# Refining a minibinder against a GDSL family lipase

A tryptophan juts from a short helix of this GDSL family lipase from Verrucomicrobiota, flanked by serine- and glycine-rich stretches and a few aspartates. A 69-residue minibinder was modelled against this patch, with its first and third helices at the interface. All structures and binding effects described here were predicted by computer, and none was measured in a laboratory.

Target sequence: MIFDGDSITDGWQRGGLEIWAQRYGKLGAFDFGISGDRTEHLLWRLSSGQVDNLKPKLVAIMIGTNNLGNNQSVEDTVAGVKAVVADYRKRLPDAVILLQGVFPRGATPDNPFRAKIKAVNQEIAKLADGDKVIYVDFGDKFLEPDGSLSPKIMPDALHPNAAGYQIWADAIQPIIDKYFPAK

Starting binder: MKEEVRELLRIAREDPEAGERELREILRAFDEASVGIPESGFPVSGEDARRARKFFENQLRVIRELRSQ

Modelled complex:
């Protein structure tokens, strides 16, 4: 199994480390997230052999928040995510891609990133084909009833702490169980 | 550069013992001189060097996993 993305994915090795050891380390999973990475940085890593000769059953991808943070448009961010998914499909044709909606960002519902992320997620959800590309979005599980980001799970309104990684792990576990059934 | 990196990783995966040694040397070079990977020989671009170091750190974990199998 591969997890790929940016600082939020890389954070499995920090705030999520205990959960990673319990759930993904035993699967031989690789965490390829790199802090600050945009879709173009991830594409560079793929073209540089990051996944050559690997045969993962599942590739979990979340990328695009740093495109928006670099003032790239919703349309350009969507195009970047599409290119990442297409390149993973080309290089790993037998892998199932678990495309994850970009997490909400910004403390309050009126933060400009909220609408931009929602727009990106609405478009990238269309990449799901019910076969090799599966889309999931559990971003609302990080929100308080008033739509604010819970500081108890994302203290800086961007990066999950350990409690946030637990929400993430539980949200994807049904798909993990499908491709890595327990004996 | 990416072609040279891709070839390096291909060789490292074919011979994981030698690959681990090579990747550790690359990471040591990043720590001592903050230089880019072979093509550049360039000392530091800050963000690019940090990304490159992290990329090779992640690839070292792949090679170590292959060695343990």
């Amino acid at each position: 199994m591969i997890f790929d993305g940016d600082s939020i994915t890389d954070g499995w090795q920090r705030g999520g480390l205990e959960i990673w050891a319990q759930r993904y380390g035993k699967l031989g999973a690789f965490d390829f997230g790199i802090s600050g990475d945009r879709t173009e940085h991830l594409l560079w890593r793929l073209s540089s052999g990051q996944v050559d000769n690997l045969k993962p059953k599942l590739v979990a991808i979340m990328i695009g928040t740093n495109n928006l943070g670099n003032n790239q448009s919703v349309e350009d961010t969507v195009a970047g995510v599409k290119a990442v998914v297409a390149d993973y499909r080309k290089r790993l044709p037998d892998a199932v891609i678990l495309l994850q909606g970009v997490f909400p960002r910004g403390a309050t519902p009126d933060n400009p990133f909220r609408a931009k992320i929602k727009a990106v997620n609405q478009e990238i959800a269309k990449l799901a084909d019910g076969d090799k590309v599966i889309y999931v979005d559990f971003g609302d599980k990080f929100l308080e009833p008033d739509g604010s980001l819970s500081p108890k799970i994302m203290p800086d309104a961007l990066h999950p702490n350990a409690a946030g990684y637990q929400i993430w792990a539980d949200a994807i576990q049904p798909i993990i169980d499908k491709y890595f059934p327990a004996k | 550069m990416k072609e040279e990196v891709r070839e390096l990783l291909r060789i490292a995966r074919e011979d994981p013992e030698a690959g681990e040694r090579e990747l550790r040397e690359i990471l040591r070079a990043f720590d001592e001189a903050s230089v880019g990977i072979p093509e550049s020989g360039f000392p530091v671009s800050g963000e690019d060097a940090r990304r490159a170091r992290k990329f090779f750190e992640n690839q070292l974990r792949v090679i170590r996993e292959l060695r343990s199998q």

Each mutant was made from, and compared with, the working design, meaning the best one up to that point.

## M1Y and R6E

The binder's M1 had no steady partner, while R6, in helix 1, lay against the target's S48 and G49 and formed a salt bridge with D52, close to R91. Variant M1Y/R6E, scored against the target, gave a large loss in predicted affinity and was dropped.

Y1 reached the target's W44, but E6 kept only S48. Putting an acid beside D52 plausibly hurt, although this pair could not apportion the blame.

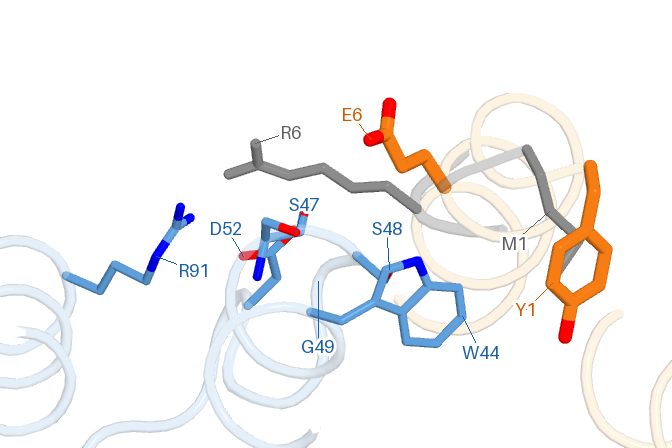
R6E and M1Y near the target's W44, S48, D52 and R91, with old side chains gray, new ones orange and target residues blue. Each close-up shows one of several predicted models, with close polar atoms joined by dashes; the text goes by what most predictions agree on, which may be fewer bonds.

## F55E

The binder's F55, in helix 3, nestled against the target's W44, R45 and Q50. The F55E variant showed sharply reduced binding in the model and was discarded.

E55 still touched W44 and R45 but lost Q50, and the binder's R13 lost its hydrogen bonds to the target backbone. Even with an arginine nearby, a carboxylate was probably a poor substitute for a broad nonpolar ring.

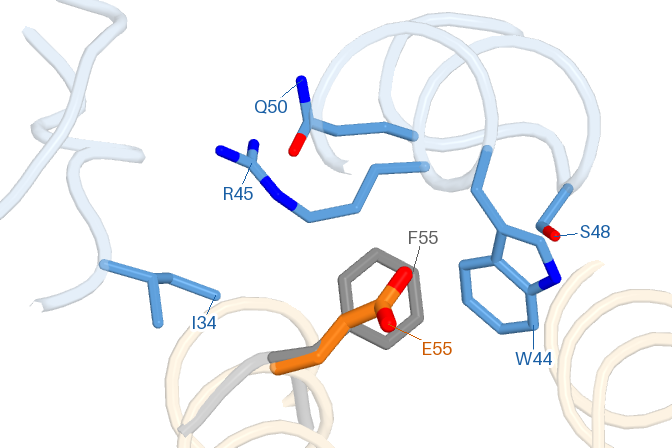
F55E with the target's W44, R45 and Q50.

## L9A and Q59N

The binder's L9 only grazed the target's S48, G49 and Q50, and Q59 just brushed F32 and Q50. L9A with Q59N appeared to impair predicted binding severely, so neither was kept.

Both shorter side chains lost steady contact, and the binder's R6 lost its salt bridge to the target's D52. One or both original residues may have supported more important neighbours.

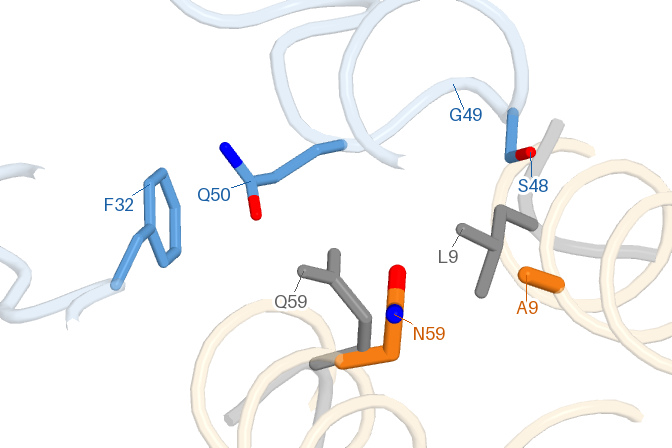
L9A and Q59N with the target's F32, S48, G49 and Q50.

## E57K and Q59P

In the binder's helix 3, E57 had no steady partner and Q59 lightly touched the target's F32 and Q50. The computed result for E57K with Q59P was a large loss in affinity, and the mutant was rejected.

The complex could not be modelled with confidence. Proline lacks the backbone NH that a helix needs, making it the likelier culprit, though it was not tested alone.

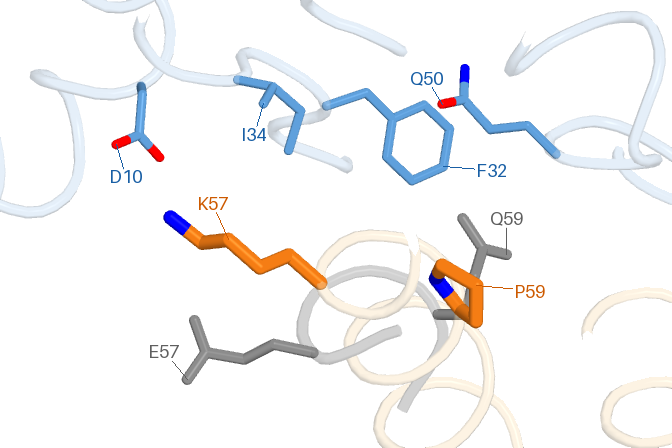
E57K and Q59P with the target's D10, F32, I34 and Q50.

## M1Y

Here only the binder's first residue, which made no lasting target contact, was replaced. The M1Y variant showed greatly reduced predicted binding and was set aside.

Y1 leaned on the target's W44, while the binder's V5 came away from S48. The ring may have disturbed the seating of helix 1. Since M1Y was this costly alone, the first mutant proved little about R6E.

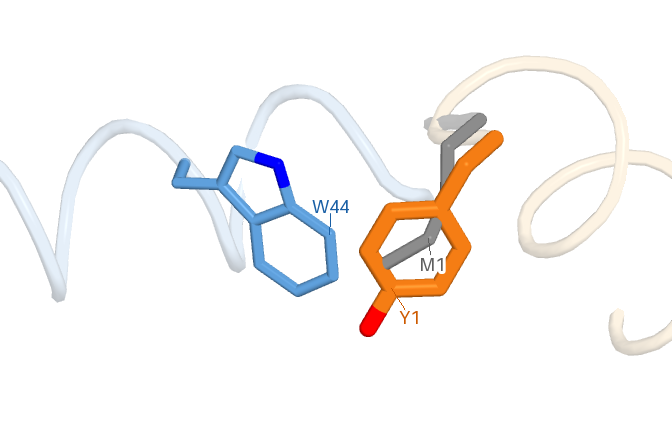
M1Y beside the target's W44.

## K2E and E65A

The binder's K2 rested on the target's W44 and S47, and E65, late in helix 3, touched F30. Together, K2E and E65A appeared to improve binding in the model, and this mutant became the working design.

Both positions kept their partners, and the binder's R6 gained a hydrogen bond to the backbone of the target's S47. Glutamate generally stabilises the start of a helix, and alanine spares an aromatic neighbour a nearby charge. Either could have contributed.

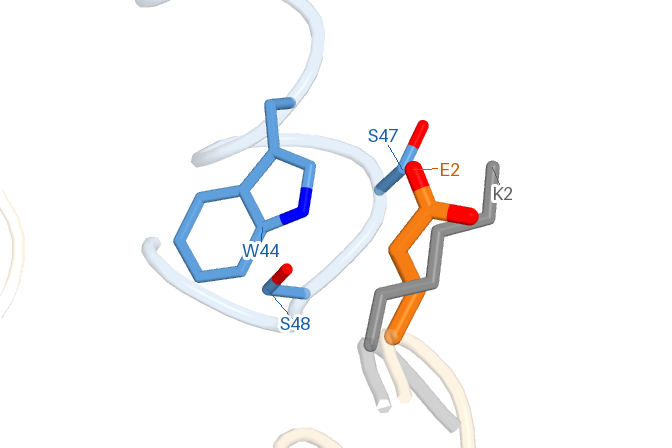
K2E with the target's W44, S47 and S48.

## I11K and V44F

Neither the binder's I11, in helix 1, nor its V44, in a loop, steadily touched the target. Variant I11K/V44F gave essentially no change in predicted affinity, and the working design stood.

Neither new side chain reached the target. The binder's R51 shifted, bonding to the backbone of the target's G36 but also approaching the like-charged R38, with no evident net benefit.

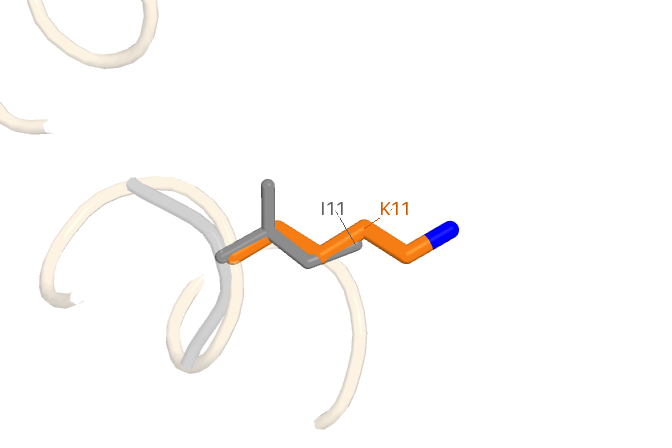
I11K, with no target residue close enough to be drawn.

## V44F

The binder's loop valine, clear of the interface, was next replaced alone. The V44F variant showed roughly unchanged binding in the prediction and was not adopted.

F44 found no partner, and the binder's R51 shifted as before. Extra hydrophobic surface presumably offered little where it could not meet the target.

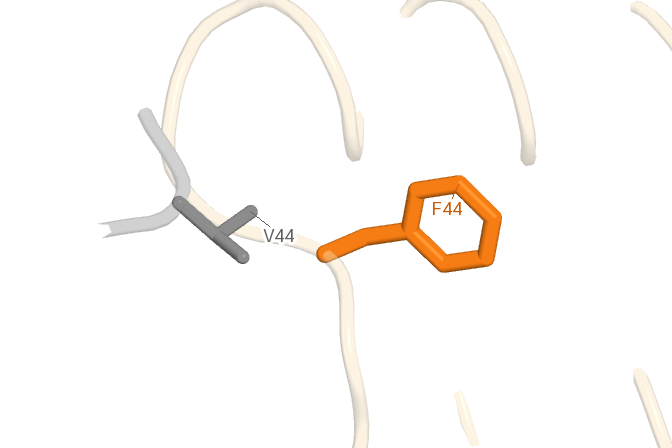
V44F, with the old binder laid onto the new pose and no target residue close enough to be drawn.

## V5I and S45K

The binder's V5 sat against the target's S48, while its loop residue S45 had no steady partner. V5I with S45K appeared to have little or no effect on predicted binding, and neither was carried forward.

I5 touched the target's W44 as well as S48, and K45 stayed clear. There seemed to be room for another methyl group at position 5, but no clear reward.

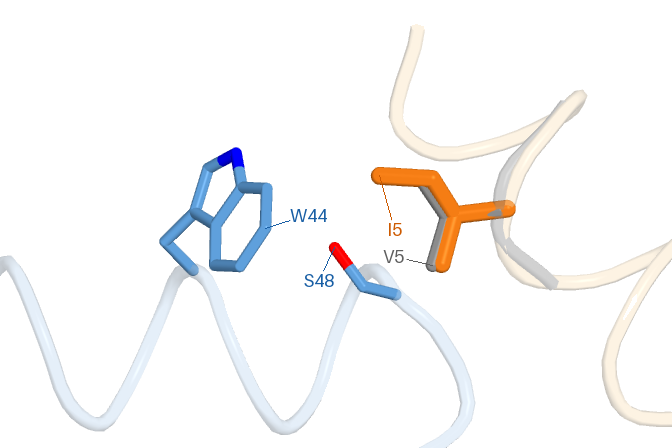
V5I with the target's W44 and S48.

## R13L and A65I

The binder's R13, in helix 1, hydrogen-bonded to the backbone of the target's G49, Q50 and D52, and A65 touched F30. Variant R13L/A65I gave a loss in computed affinity and was dropped.

L13 met the target's N53 instead, while I65 spread across G28 and F30. Leucine cannot donate side-chain hydrogen bonds, a possible cost, but the replacements were not separated.

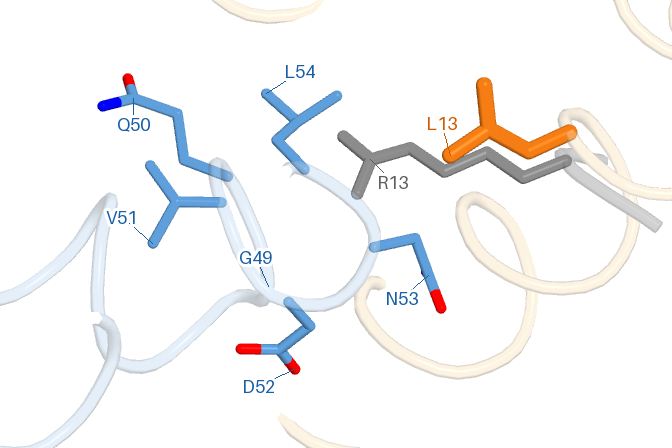
R13L beside the target's loop from G49 to L54.

## R13E

The same binder arginine, bonded to the target's G49, Q50 and D52, was then replaced alone. The R13E variant showed reduced predicted binding and was not kept.

E13 touched only N53. A carboxylate would be expected to sit poorly near backbone carbonyls and the target's acidic D52.

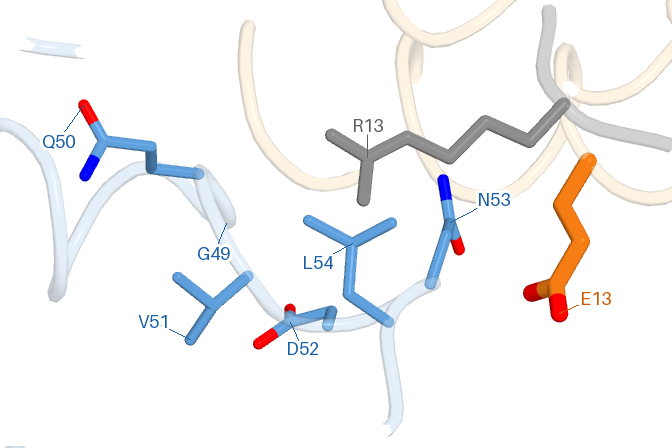
R13E with the target's G49, Q50, D52 and N53.

## R6N and V62M

The binder's R6 engaged the target's S47, S48 and G49 and paired with D52, while V62, in helix 3, lay against F30 and F32. R6N with V62M appeared to impair modelled binding greatly, and both were discarded.

N6 held on to S47 and S48 but lost G49 and the salt bridge. M62 extended to the target's L54. The missing charge pair was a likely cause, though methionine may also have fitted badly.

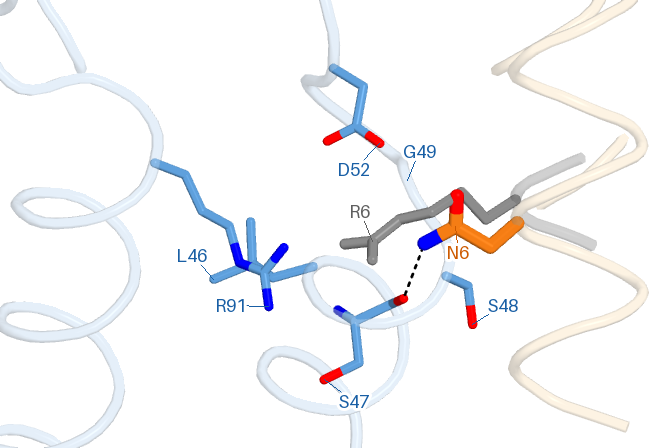
R6N with the target's S47, S48, G49, D52 and R91.

## E2F and R50L

The binder's E2 touched the target's W44 and S47, and R50, in helix 3, hydrogen-bonded to the backbone of S35. Variant E2F/R50L gave a loss in predicted affinity, leaving the working design in place.

F2 found no additional partner, L50 lost contact, and the binder's R6 lost its bond to the target's S47. Forfeiting those polar links may explain the result.

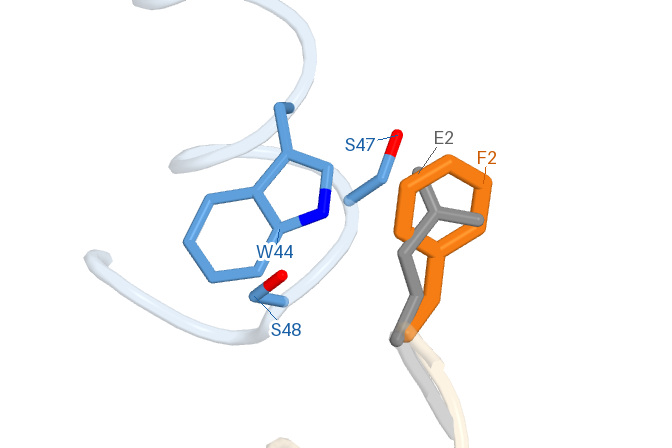
E2F with the target's W44, S47 and S48.

## R51K and V62W

The binder's R51, in helix 3, formed a salt bridge with the target's D37 and leaned on H41, while V62 touched F30 and F32. The R51K/V62W variant showed much weaker computed binding and was rejected.

K51 kept the salt bridge but left H41 for I34 and G36, and W62 reached L54. Perhaps lysine could not replace arginine's flat guanidinium against the histidine, or tryptophan was too bulky.

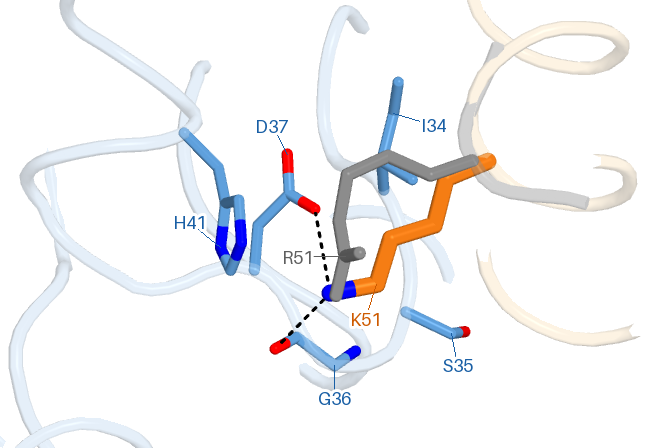
R51K with the target's I34, G36, D37 and H41.

## R13H

The binder's R13 was still hydrogen-bonded to the backbone of the target's G49, Q50 and D52. R13H appeared to improve predicted binding, and it joined K2E and E65A in the working design.

H13 gave up those bonds and settled against the target's N53, while the binder's R6 and L9 drew closer to D52 and G49, respectively. The bonds were therefore dispensable. Leucine and glutamate had also touched N53, so the advantage may lie in histidine's compact, polar ring.

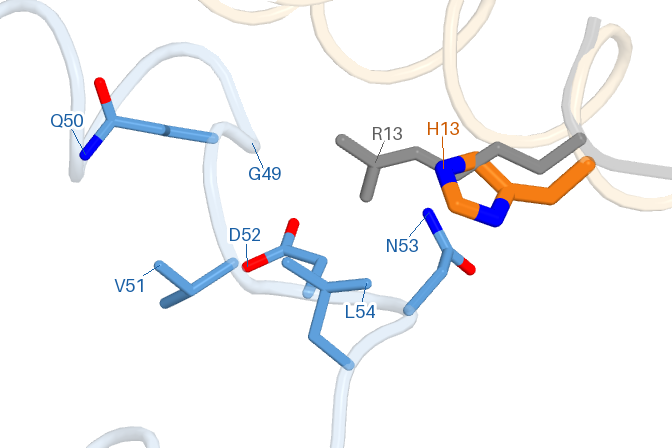
R13H with the target's G49, Q50, D52 and N53.

## L9V

The binder's L9 now rested on the target's G49. Variant L9V gave a large loss in modelled affinity and was dropped.

V9 only skimmed S48 and G49, and the binder's R6 lost its backbone hydrogen bond with S48. Glycine offers no side chain, so the binder probably had to supply the reach. Valine is also a poorer helix former than leucine.

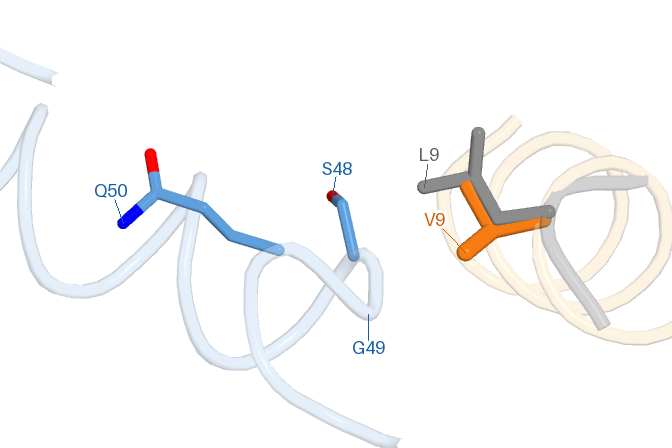
L9V with the target's S48, G49 and Q50.

## E2Q and R51Q

The binder's E2 lay against the target's W44 and S47, and R51 engaged D37 and H41. The E2Q/R51Q variant showed greatly reduced predicted binding and was discarded.

Q2 formed hydrogen bonds with the target's W44, S47 and S48, but the binder's V5 and R6 lost contacts nearby. Q51 left H41 and traded the salt bridge to D37 for a hydrogen bond. The new bonds apparently could not offset these losses.

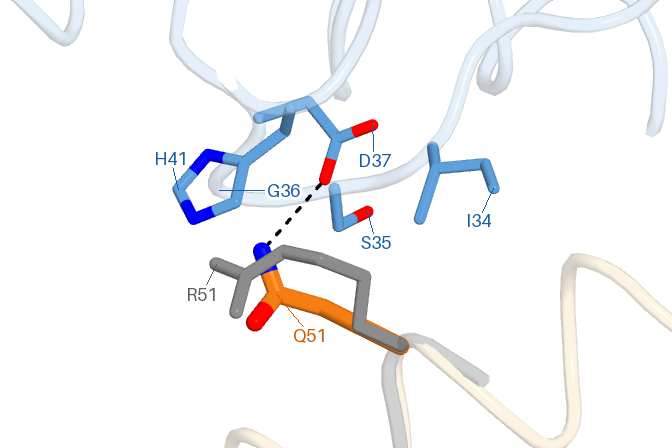
R51Q with the target's I34, D37 and H41.

## H13N

The binder's H13 touched the target's N53. H13N appeared to impair binding in the model, so histidine stayed.

N13 also touched N53, while the binder's R6 fitted less closely against the target's D52. Contacts explained little here, but a small polar side chain seemed insufficient without the ring.

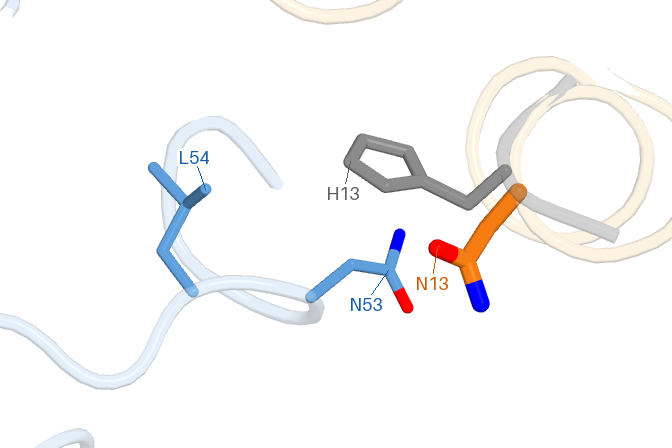
H13N with the target's N53 and L54.

## The final design

The best design overall carried K2E, R13H and E65A. It was predicted to bind better than the starting binder, with a confidently modelled interface.

Final binder: MEEEVRELLRIAHEDPEAGERELREILRAFDEASVGIPESGFPVSGEDARRARKFFENQLRVIRALRSQ

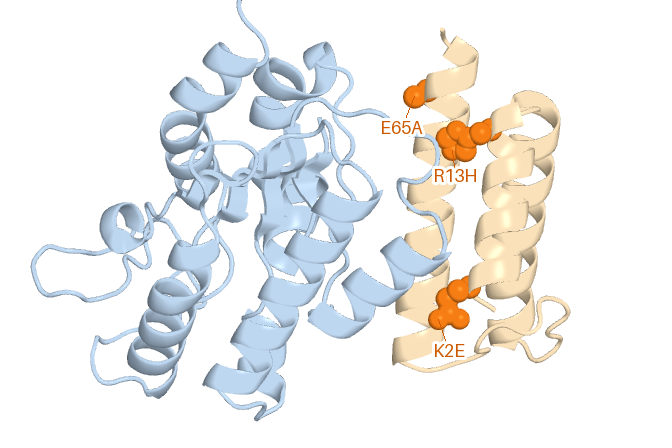
The final complex, with the target pale blue, the binder pale orange and the side chains that differ from the start shown as orange spheres.

## What this target wants

On the binder's helix 1, the predictions favor leucine at position 9, long enough to reach the target's G49, and histidine at 13 beside N53, in preference to arginine, glutamate or asparagine. They also support R6, paired with the target's D52, although it was only replaced alongside other residues.

On helix 3, they favor the aromatic F55 against the target's W44, R45 and Q50. Paired replacements suggest keeping the binder's R50 at the target's S35, R51 at D37 and H41, and a compact V62 against F30 and F32. The binder's K54, paired with the target's D10, went untested. E2 and A65 were favored as a pair.

The predictions argue against tyrosine at binder position 1, a shorter side chain at 9, an acid at 13 or 55, and probably proline within helix 3. Replacements away from the interface brought no predicted gain, and additional contacts were no guarantee of one, especially when existing ones were lost.